# Substitutions in a nanobody against a universal stress protein

The target was a universal stress protein from Bacilli: MSCQYEKILVAIDGSAESELAFEKAVNVAKRNDAALLLTHVIDTRALQSVATFDASVYEKLEREAHDVLNELEEKARAAGLEKVTQIVEFGNPKSLLAIDIPDREGADLIMLGATGLNAFERLLVGSSSEYILRNAKIDILVVRDKEKIL

The starting binder was a nanobody (VHH): QVQLQESGGGLVQAGGSLRLSCTTSGFISSINKLSWFRQAPGEEREFVGAIYVSIDVAYYADSVKGRFTISRDNAKNTFYLQMNSLKTEDTAVYYCAARLYTITGHVYGEKGLYWGQGTQVTVSS

The predicted pose of the binder on its target:
């Protein structure tokens, strides 16, 4: 059994930490000759009351998310990574990123930003990252901003 | 890959009802969104309605809202378009089209859909 990764899921949420995770994920994917799966979950828990009036909001949000992922895919390809795909999915980010998407897509590594690992911010920020760390059944790499450590 | 096959088209009188089926195969759990389109002779293809599978949310073009309903039978890997109160202007070839969860590049919206072959619906007066 190799320790080489074959398919890497990187979680993109528009934060600076997720952009750092993306940059590292490109390099890790190249070193492992792995596929990179750019993943964004649109959290529907906050959308239910708005979307009941105009279901076209789902189409707009999906399009906007794909526009962001298209930019990142172009950057990954320009850096020499050829096996790059995208997922935009509605639902609960916690369970989707920790379990459902990795299982469905056959990912063997999750990469994410370090949002919410700061003890002072645990209750206010990063609940999805903490859930993923506790509940995922595959390897996780948490990417930190070196200038914010300490 | 996913393959789609429409069925259930035919001739129906105005005011009547018809149910179309879209049977899916291949990587069925990979479908994010199932859409229905139609094309009348000499016209461009027009959106009819769609369902986002993971959240079970459907929406419709204004011309069919309230008359058409999209539903799903997971056990049969089949999506349905229930068409009620049919009008002569509903006459068209009807297509189902699927978008998978995983895409590459600029393929979104109508681009990057997997299409069925279509089924004819004819509404007579």
């Amino acid at each position: 059994m190799s320790c080489q990764y074959e398919k890497i899921l990187v979680a993109i949420d528009g934060s600076a930490e997720s952009e750092l995770a993306f940059e590292k994920a490109v390099n890790v994917a190249k070193r492992n000759d792995a596929a990179l799966l750019l993943t964004h979950v649109i959290d529907t828990r906050a959308l239910q009351s708005v979307a009941t009036f105009d279901a076209s909001v789902y189409e707009k949000l999906e399009r906007e998310a794909h526009d962001v992922l298209n930019e990142l895919e172009e950057k990954a390809r320009a850096a020499g990574l050829e096996k790059v795909t995208q997922i935009v999915e509605f639902g609960n980010p916690k369970s989707l990123l920790a379990i459902d998407i990795p299982d469905r897509e056959g990912a063997d590594l999750i990469m994410l930003g370090a949002t919410g690992l700061n003890a002072f911010e645990r209750l206010l920020v990063g609940s999805s990252s903490e859930y993923i760390l506790r509940n995922a059944k595959i390897d996780i790499l948490v990417v930190r901003d070196k200038e914010k450590i300490l | 890959q996913v393959q789609l096959q429409e069925s259930g088209g035919g001739l129906v009188q105005a005011g009547g009802s018809l149910r179309l089926s879209c049977t899916t195969s291949g990587f069925i759990s990979s479908i994010n969104k199932l859409s229905w389109f139609r094309q009348a002779p000499g016209e461009e293809r027009e959106f009819v309605g769609a369902i986002y599978v993971s959240i079970d949310v459907a929406y419709y073009a204004d011309s069919v809202k309230g008359r058409f309903t999209i539903s799903r039978d997971n056990a049969k890997n089949t999506f349905y378009l229930q068409m009620n109160s049919l009008k002569t202007e509903d006459t068209a070839v009807y297509y189902c089209a699927a978008r998978l969860y995983t895409i590459t590049g600029h393929v979104y919206g109508e681009k990057g859909l997997y299409w069925g072959q279509g089924t004819q619906v004819t509404v007579s007066s």

Residues are numbered sequentially along each chain, not by an antibody scheme. The site combined a helical face of the target, from A55 to R77, with a strand from V84 to F90 and the nearby helical residues R104 and E105. It offered many acidic side chains, along with the rings of Y58, H66 and F90. The binder's CDR1 and CDR2 loops gathered around target Y58, E59, E62 and F90, while CDR3 reached both the strand and the helices.

All structures and effects on binding were computed with a model, not measured. Each variant was made from, and compared with, the best design up to that point, called the reference.

## T102→N

The CDR3 substitution T102→N improved predicted binding. Threonine had rested against target T85 and hydrogen-bonded to E105. Asparagine preserved these contacts, added a hydrogen bond to T85 and packed against I87 and E105. Its amide, which can both donate and accept hydrogen bonds, probably suited the space between strand and helix. Elsewhere, binder N32 gained a hydrogen bond to the backbone of target V88, and binder Y108 lost its bond to target D67. This variant became the reference.

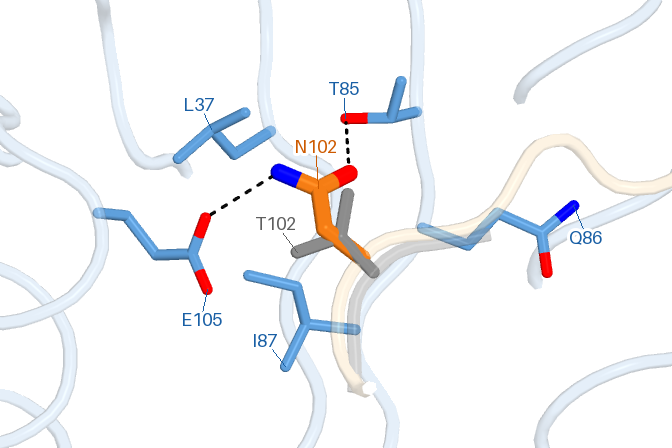
T102→N, with the old side chain in gray, the new one in orange, and target L37, T85, Q86, I87 and E105 in blue. Dashes in these pictures mark polar contacts in a single prediction; the discussion ignores those that don't recur across predictions.

## Y101→K

Predicted binding was reduced by Y101→K, also in CDR3. Tyrosine had lain against target E89 and R104. Lysine touched both and formed a salt bridge with E89, but brought its positive charge close to R104. That repulsion, or the missing ring, may have outweighed the salt bridge. Hydrogen bonds from binder N32 to target V88 and from binder N102 to target T85 also disappeared. Tyrosine stayed.

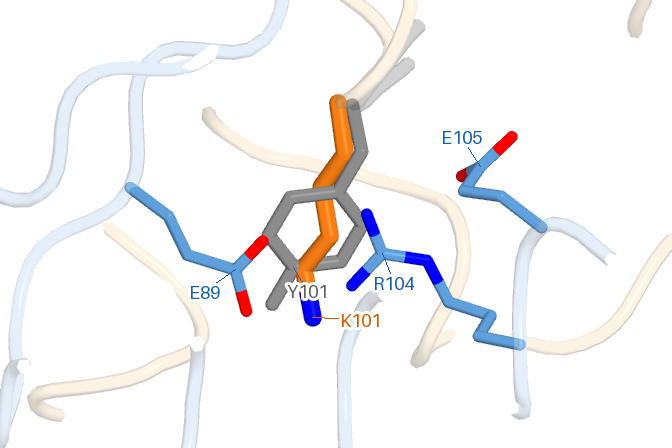
Y101→K beside target E89, R104 and E105.

## Y101→F

With Y101→F, predicted binding was essentially unchanged. Phenylalanine met target E89 and R104 as tyrosine had, suggesting that the ring mattered more than the hydroxyl. The reference kept Y101.

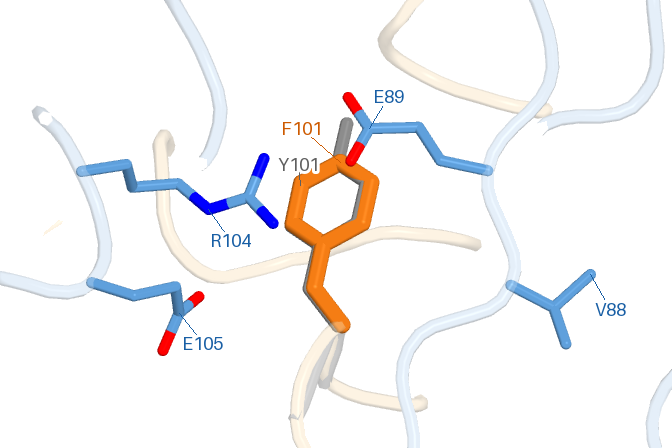
Y101→F with target V88, E89, R104 and E105.

## N32→Y and Y52→K

Pairing N32→Y in CDR1 with Y52→K in CDR2 greatly reduced predicted binding. Binder N32 had hydrogen-bonded to the backbone of target V88, while binder Y52 had nestled among target Y58, E62 and F90 and hydrogen-bonded to E62. The variant could not be placed reliably, so its contacts were unknown. Losing a well-packed ring was a plausible cause, as was added bulk at position 32. Neither substitution was kept.

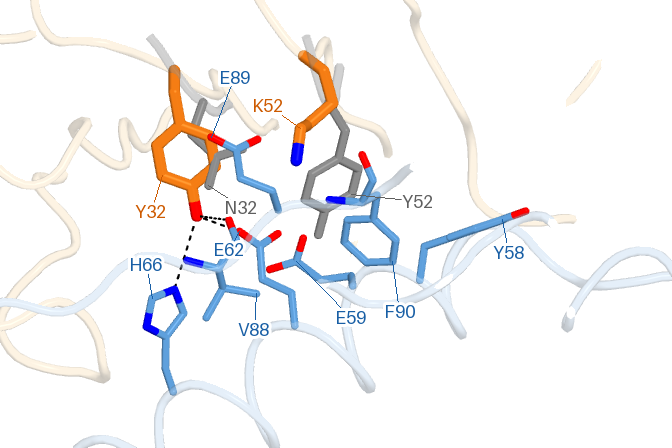
Y52→K and N32→Y among target Y58, E59, E62, H66, V88, E89 and F90.

## N102→R and T104→N

The CDR3 pair N102→R and T104→N sharply reduced predicted binding. In the reference, N102 linked target T85 and E105, while binder T104 only grazed target E73, R77, V84 and T85. No dependable pose emerged. Arginine may have been too long for the space asparagine filled, although its effect could not be separated from its partner's. The reference stood.

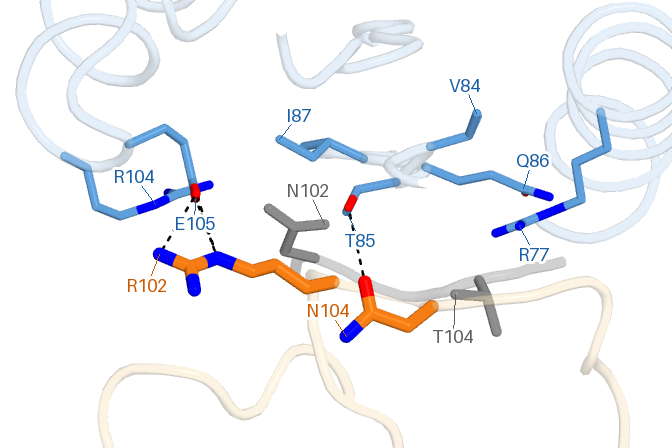
N102→R and T104→N with target R77, V84, T85, Q86, I87, R104 and E105.

## S54→D and Y59→L

Predicted binding was greatly reduced when CDR2 carried S54→D and Y59→L. Serine had touched target E89 and hydrogen-bonded to the F90 backbone; tyrosine had touched target A55 and hydrogen-bonded to E59. Aspartate might be repelled by E89, and leucine offers neither ring nor hydroxyl, but the modelled complex was too uncertain to support either explanation over the other. The pair was dropped.

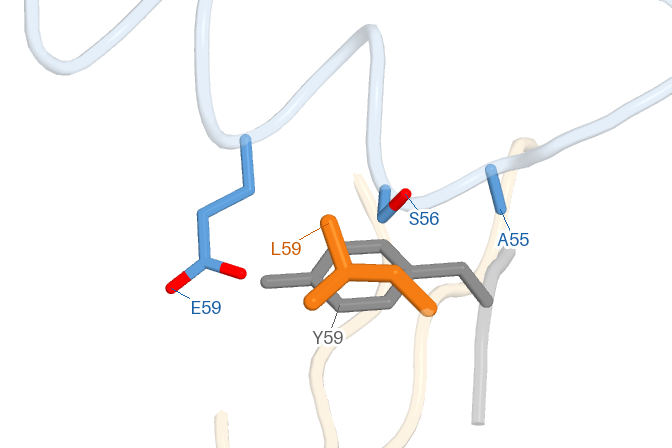
Y59→L near target A55, S56 and E59.

## Y59→H

Y59→H left predicted binding about the same. Histidine maintained the contact with target A55 but lost the hydrogen bond to E59, so that bond appeared dispensable, at least with a ring still present. Tyrosine remained in the reference.

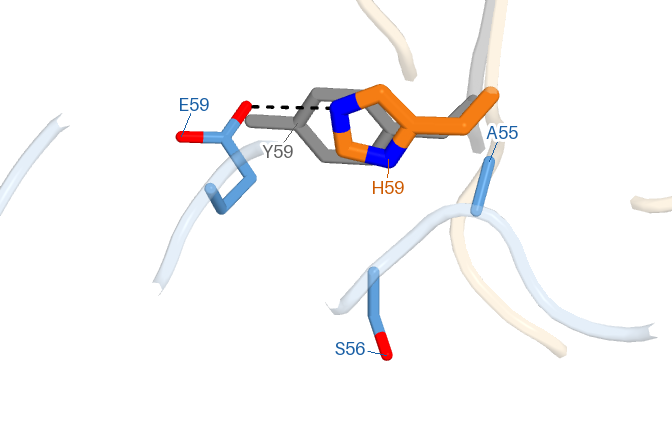
Y59→H alongside target A55, S56 and E59.

## N102→I

N102→I reduced predicted binding. Isoleucine retained the packing against target T85, I87 and E105 and also reached L37, but its side chain could not hydrogen-bond to T85 or E105. Polar bonding here therefore seemed worth more than extra hydrophobic contact. Binder N32 also lost its bond to target V88, while binder Y108 regained its bond to target D67. Asparagine was retained.

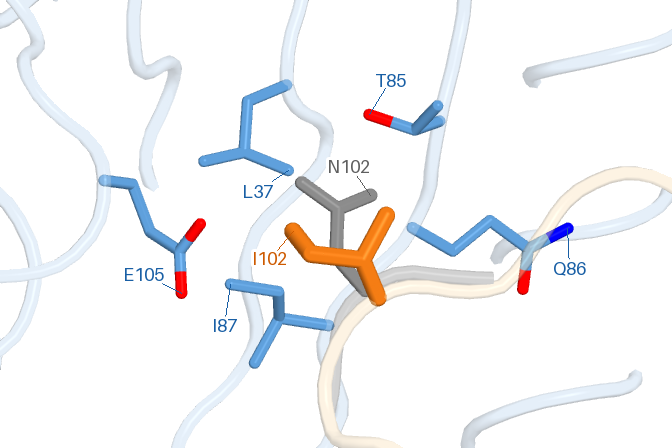
N102→I amid target L37, T85, Q86, I87 and E105.

## R99→I

With R99→I in CDR3, predicted binding was greatly improved. Arginine had formed a salt bridge with target E62, whereas isoleucine made no lasting contact with the target. Binder N32 and S54 also lost hydrogen bonds to the target backbone, and binder I55 lost contact with target T44. These losses did not explain the gain. Isoleucine might have supported a more favorable CDR3 shape, but that was conjecture. The variant became the reference, now carrying I99 and N102.

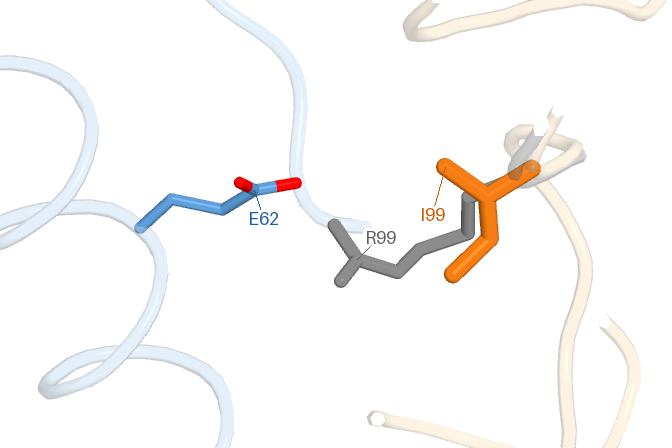
R99→I and target E62.

## T104→R

The single substitution T104→R strongly reduced predicted binding. Threonine had only brushed target E73, R77, V84, T85 and Q86, and the arginine variant had no trustworthy pose. A long, positive side chain may have crowded the strand or been repelled by target R77, since light contact need not mean spare room. Threonine stayed.

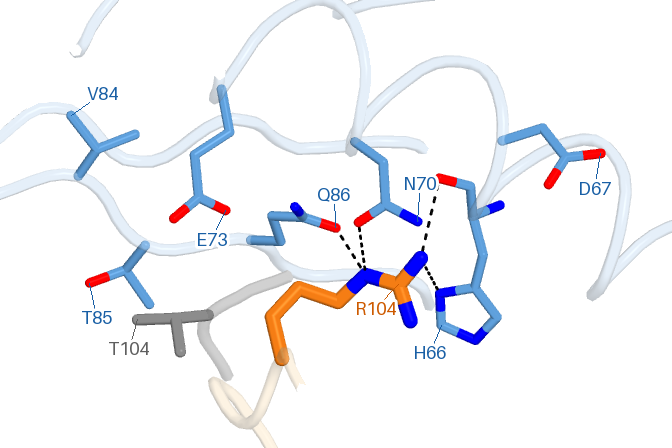
T104→R with target H66, D67, N70, E73, V84, T85 and Q86.

## Y101→K and N102→R

Together, Y101→K and N102→R greatly reduced predicted binding. Lysine, like tyrosine, lay against target E89 and R104, but put like charges together at R104, this time without a salt bridge. Arginine formed a salt bridge with target E105, yet approached the positive target K7 and lacked asparagine's hydrogen bond to T85 and packing on I87. The basic residues of this largely acidic site probably worked against the added charges. Neither substitution was carried forward.

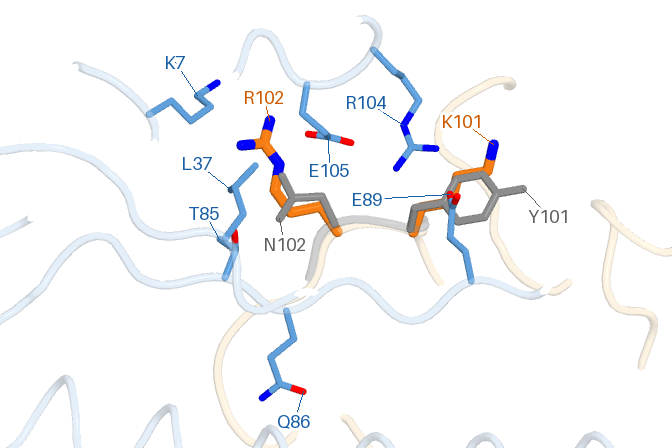
N102→R and Y101→K among target K7, L37, T85, Q86, E89, R104 and E105.

## L34→I and V107→E

Combining L34→I in CDR1 with V107→E in CDR3 improved predicted binding. Neither position touched the target consistently, before or after, but binder Y108 gained packing against target R63. An indirect adjustment of the loops was possible, though neither substitution could be credited alone. Both entered the reference.

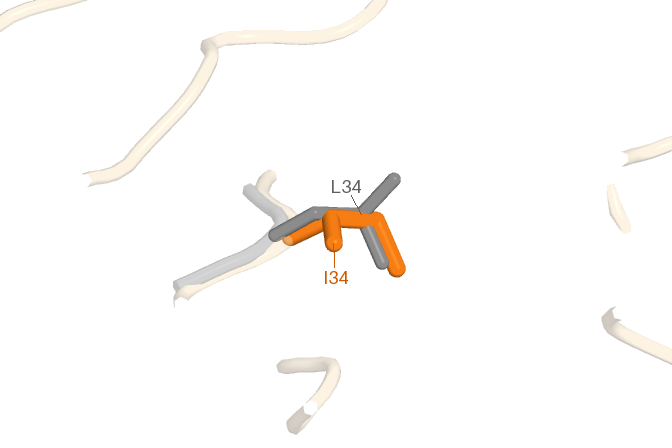
L34→I, with no target residue close enough to be drawn.

## Y101→K with I34, I99 and E107 present

On this reference, Y101→K greatly reduced predicted binding. Tyrosine had still rested on target E89 and R104, and the lysine variant could not be positioned with confidence. The result again suggested a preference for a neutral ring, although the contacts did not explain why the penalty was larger than for the earlier Y101→K alone. Y101 was kept.

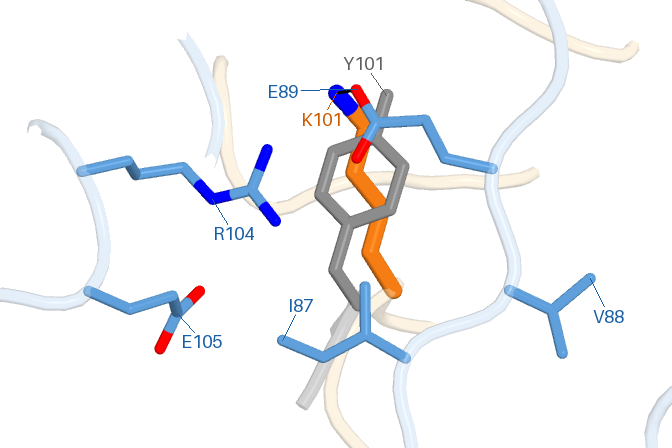
Y101→K beside target I87, V88, E89, R104 and E105.

## I55→T and Y59→L

A large reduction in predicted binding followed I55→T and Y59→L in CDR2. Isoleucine had packed against target Y58 and F90, and tyrosine against target A55, S56 and E59. The new arrangement was uncertain. Smaller, polar threonine might cover the target's rings poorly, but Y59→L had also appeared in the earlier CDR2 pair and could have contributed to both losses. The reference did not change.

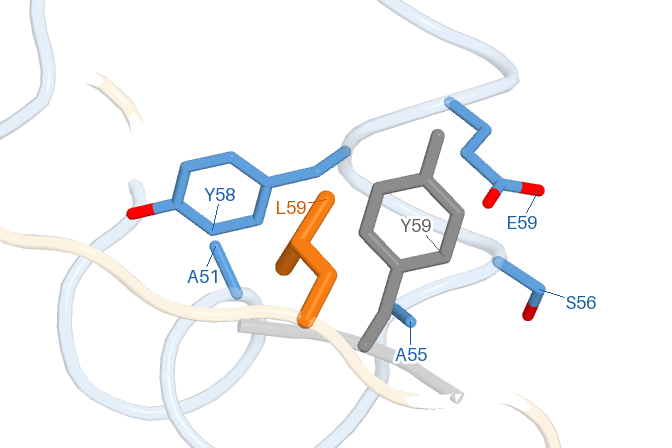
Y59→L with target A51, A55, S56, Y58 and E59.

## N102→Y

Predicted binding was sharply reduced by N102→Y. Asparagine had fitted against target T85, I87 and E105, hydrogen-bonding to T85 and E105, whereas tyrosine yielded no reliable complex. Its ring was probably too bulky for a position that seemed to favor a compact polar group. N102 remained.

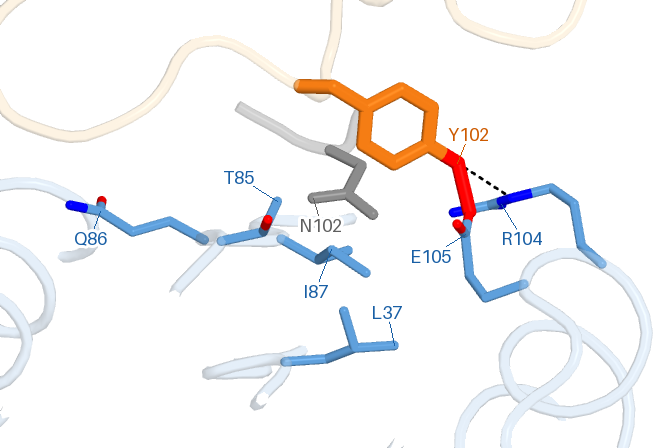
N102→Y near target L37, T85, Q86, I87, R104 and E105.

## Y59→E

Y59→E reduced predicted binding by a wide margin. Tyrosine had covered target A55, S56 and E59. The variant's own contacts could not be established, but glutamate removed the ring and would presumably have faced the like charge of target E59. The substitution was not kept.

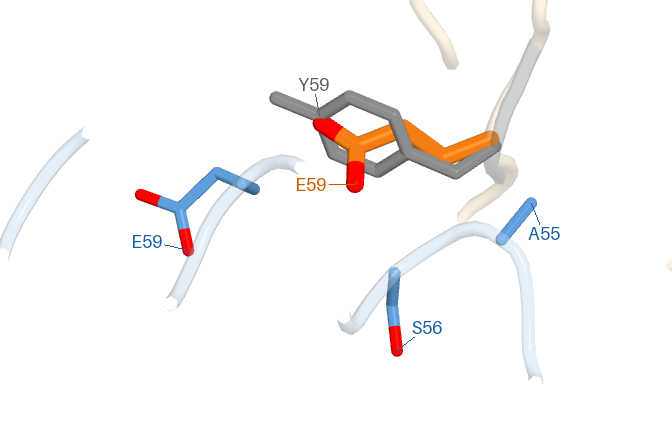
Y59→E, laid onto the reference's pose, with target A55, S56 and E59.

## The final design

The best design overall carried L34→I, R99→I, T102→N and V107→E. Its predicted binding was greatly improved over the start, and its interface was modelled with confidence.

Its sequence was: QVQLQESGGGLVQAGGSLRLSCTTSGFISSINKISWFRQAPGEEREFVGAIYVSIDVAYYADSVKGRFTISRDNAKNTFYLQMNSLKTEDTAVYYCAAILYNITGHEYGEKGLYWGQGTQVTVSS

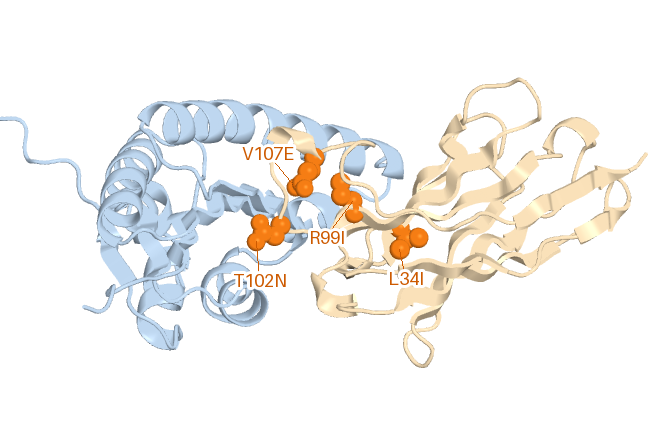
The whole final complex, with the target in pale blue, the binder in pale orange and side chains that differ from the start as orange spheres.

## What the predictions favored

Along the target's strand, the predictions favored an aromatic ring at binder position 101, either tyrosine or phenylalanine, against target E89 and R104. At 102 they favored asparagine, bonding to target T85 and E105, over threonine, isoleucine or tyrosine. Binder I103 paired its backbone with that of target Q86, binder G105 bonded to target E73, and binder Y108 lay on the helix, although these positions were never varied.

On the helical face, binder Y52 and I55 covered target Y58 and F90, while binder N32, K33 and Y52 supplied polar partners for target E62. Support for these residues came only from modelled contacts and, for some, paired substitutions. Binder position 59 accepted a tyrosine or histidine ring. Away from direct contact, the predictions strongly favored isoleucine over arginine at 99, and also favored I34 and E107 as a pair.

The predictions argued against lysine at binder position 101, bulky or purely hydrophobic side chains at 102, arginine at 104 and glutamate at 59, with leucine at 59 also suspect. Despite the site's many acidic residues, a salt bridge was no assurance of better predicted binding: side-chain fit and neighboring charges appeared to matter more.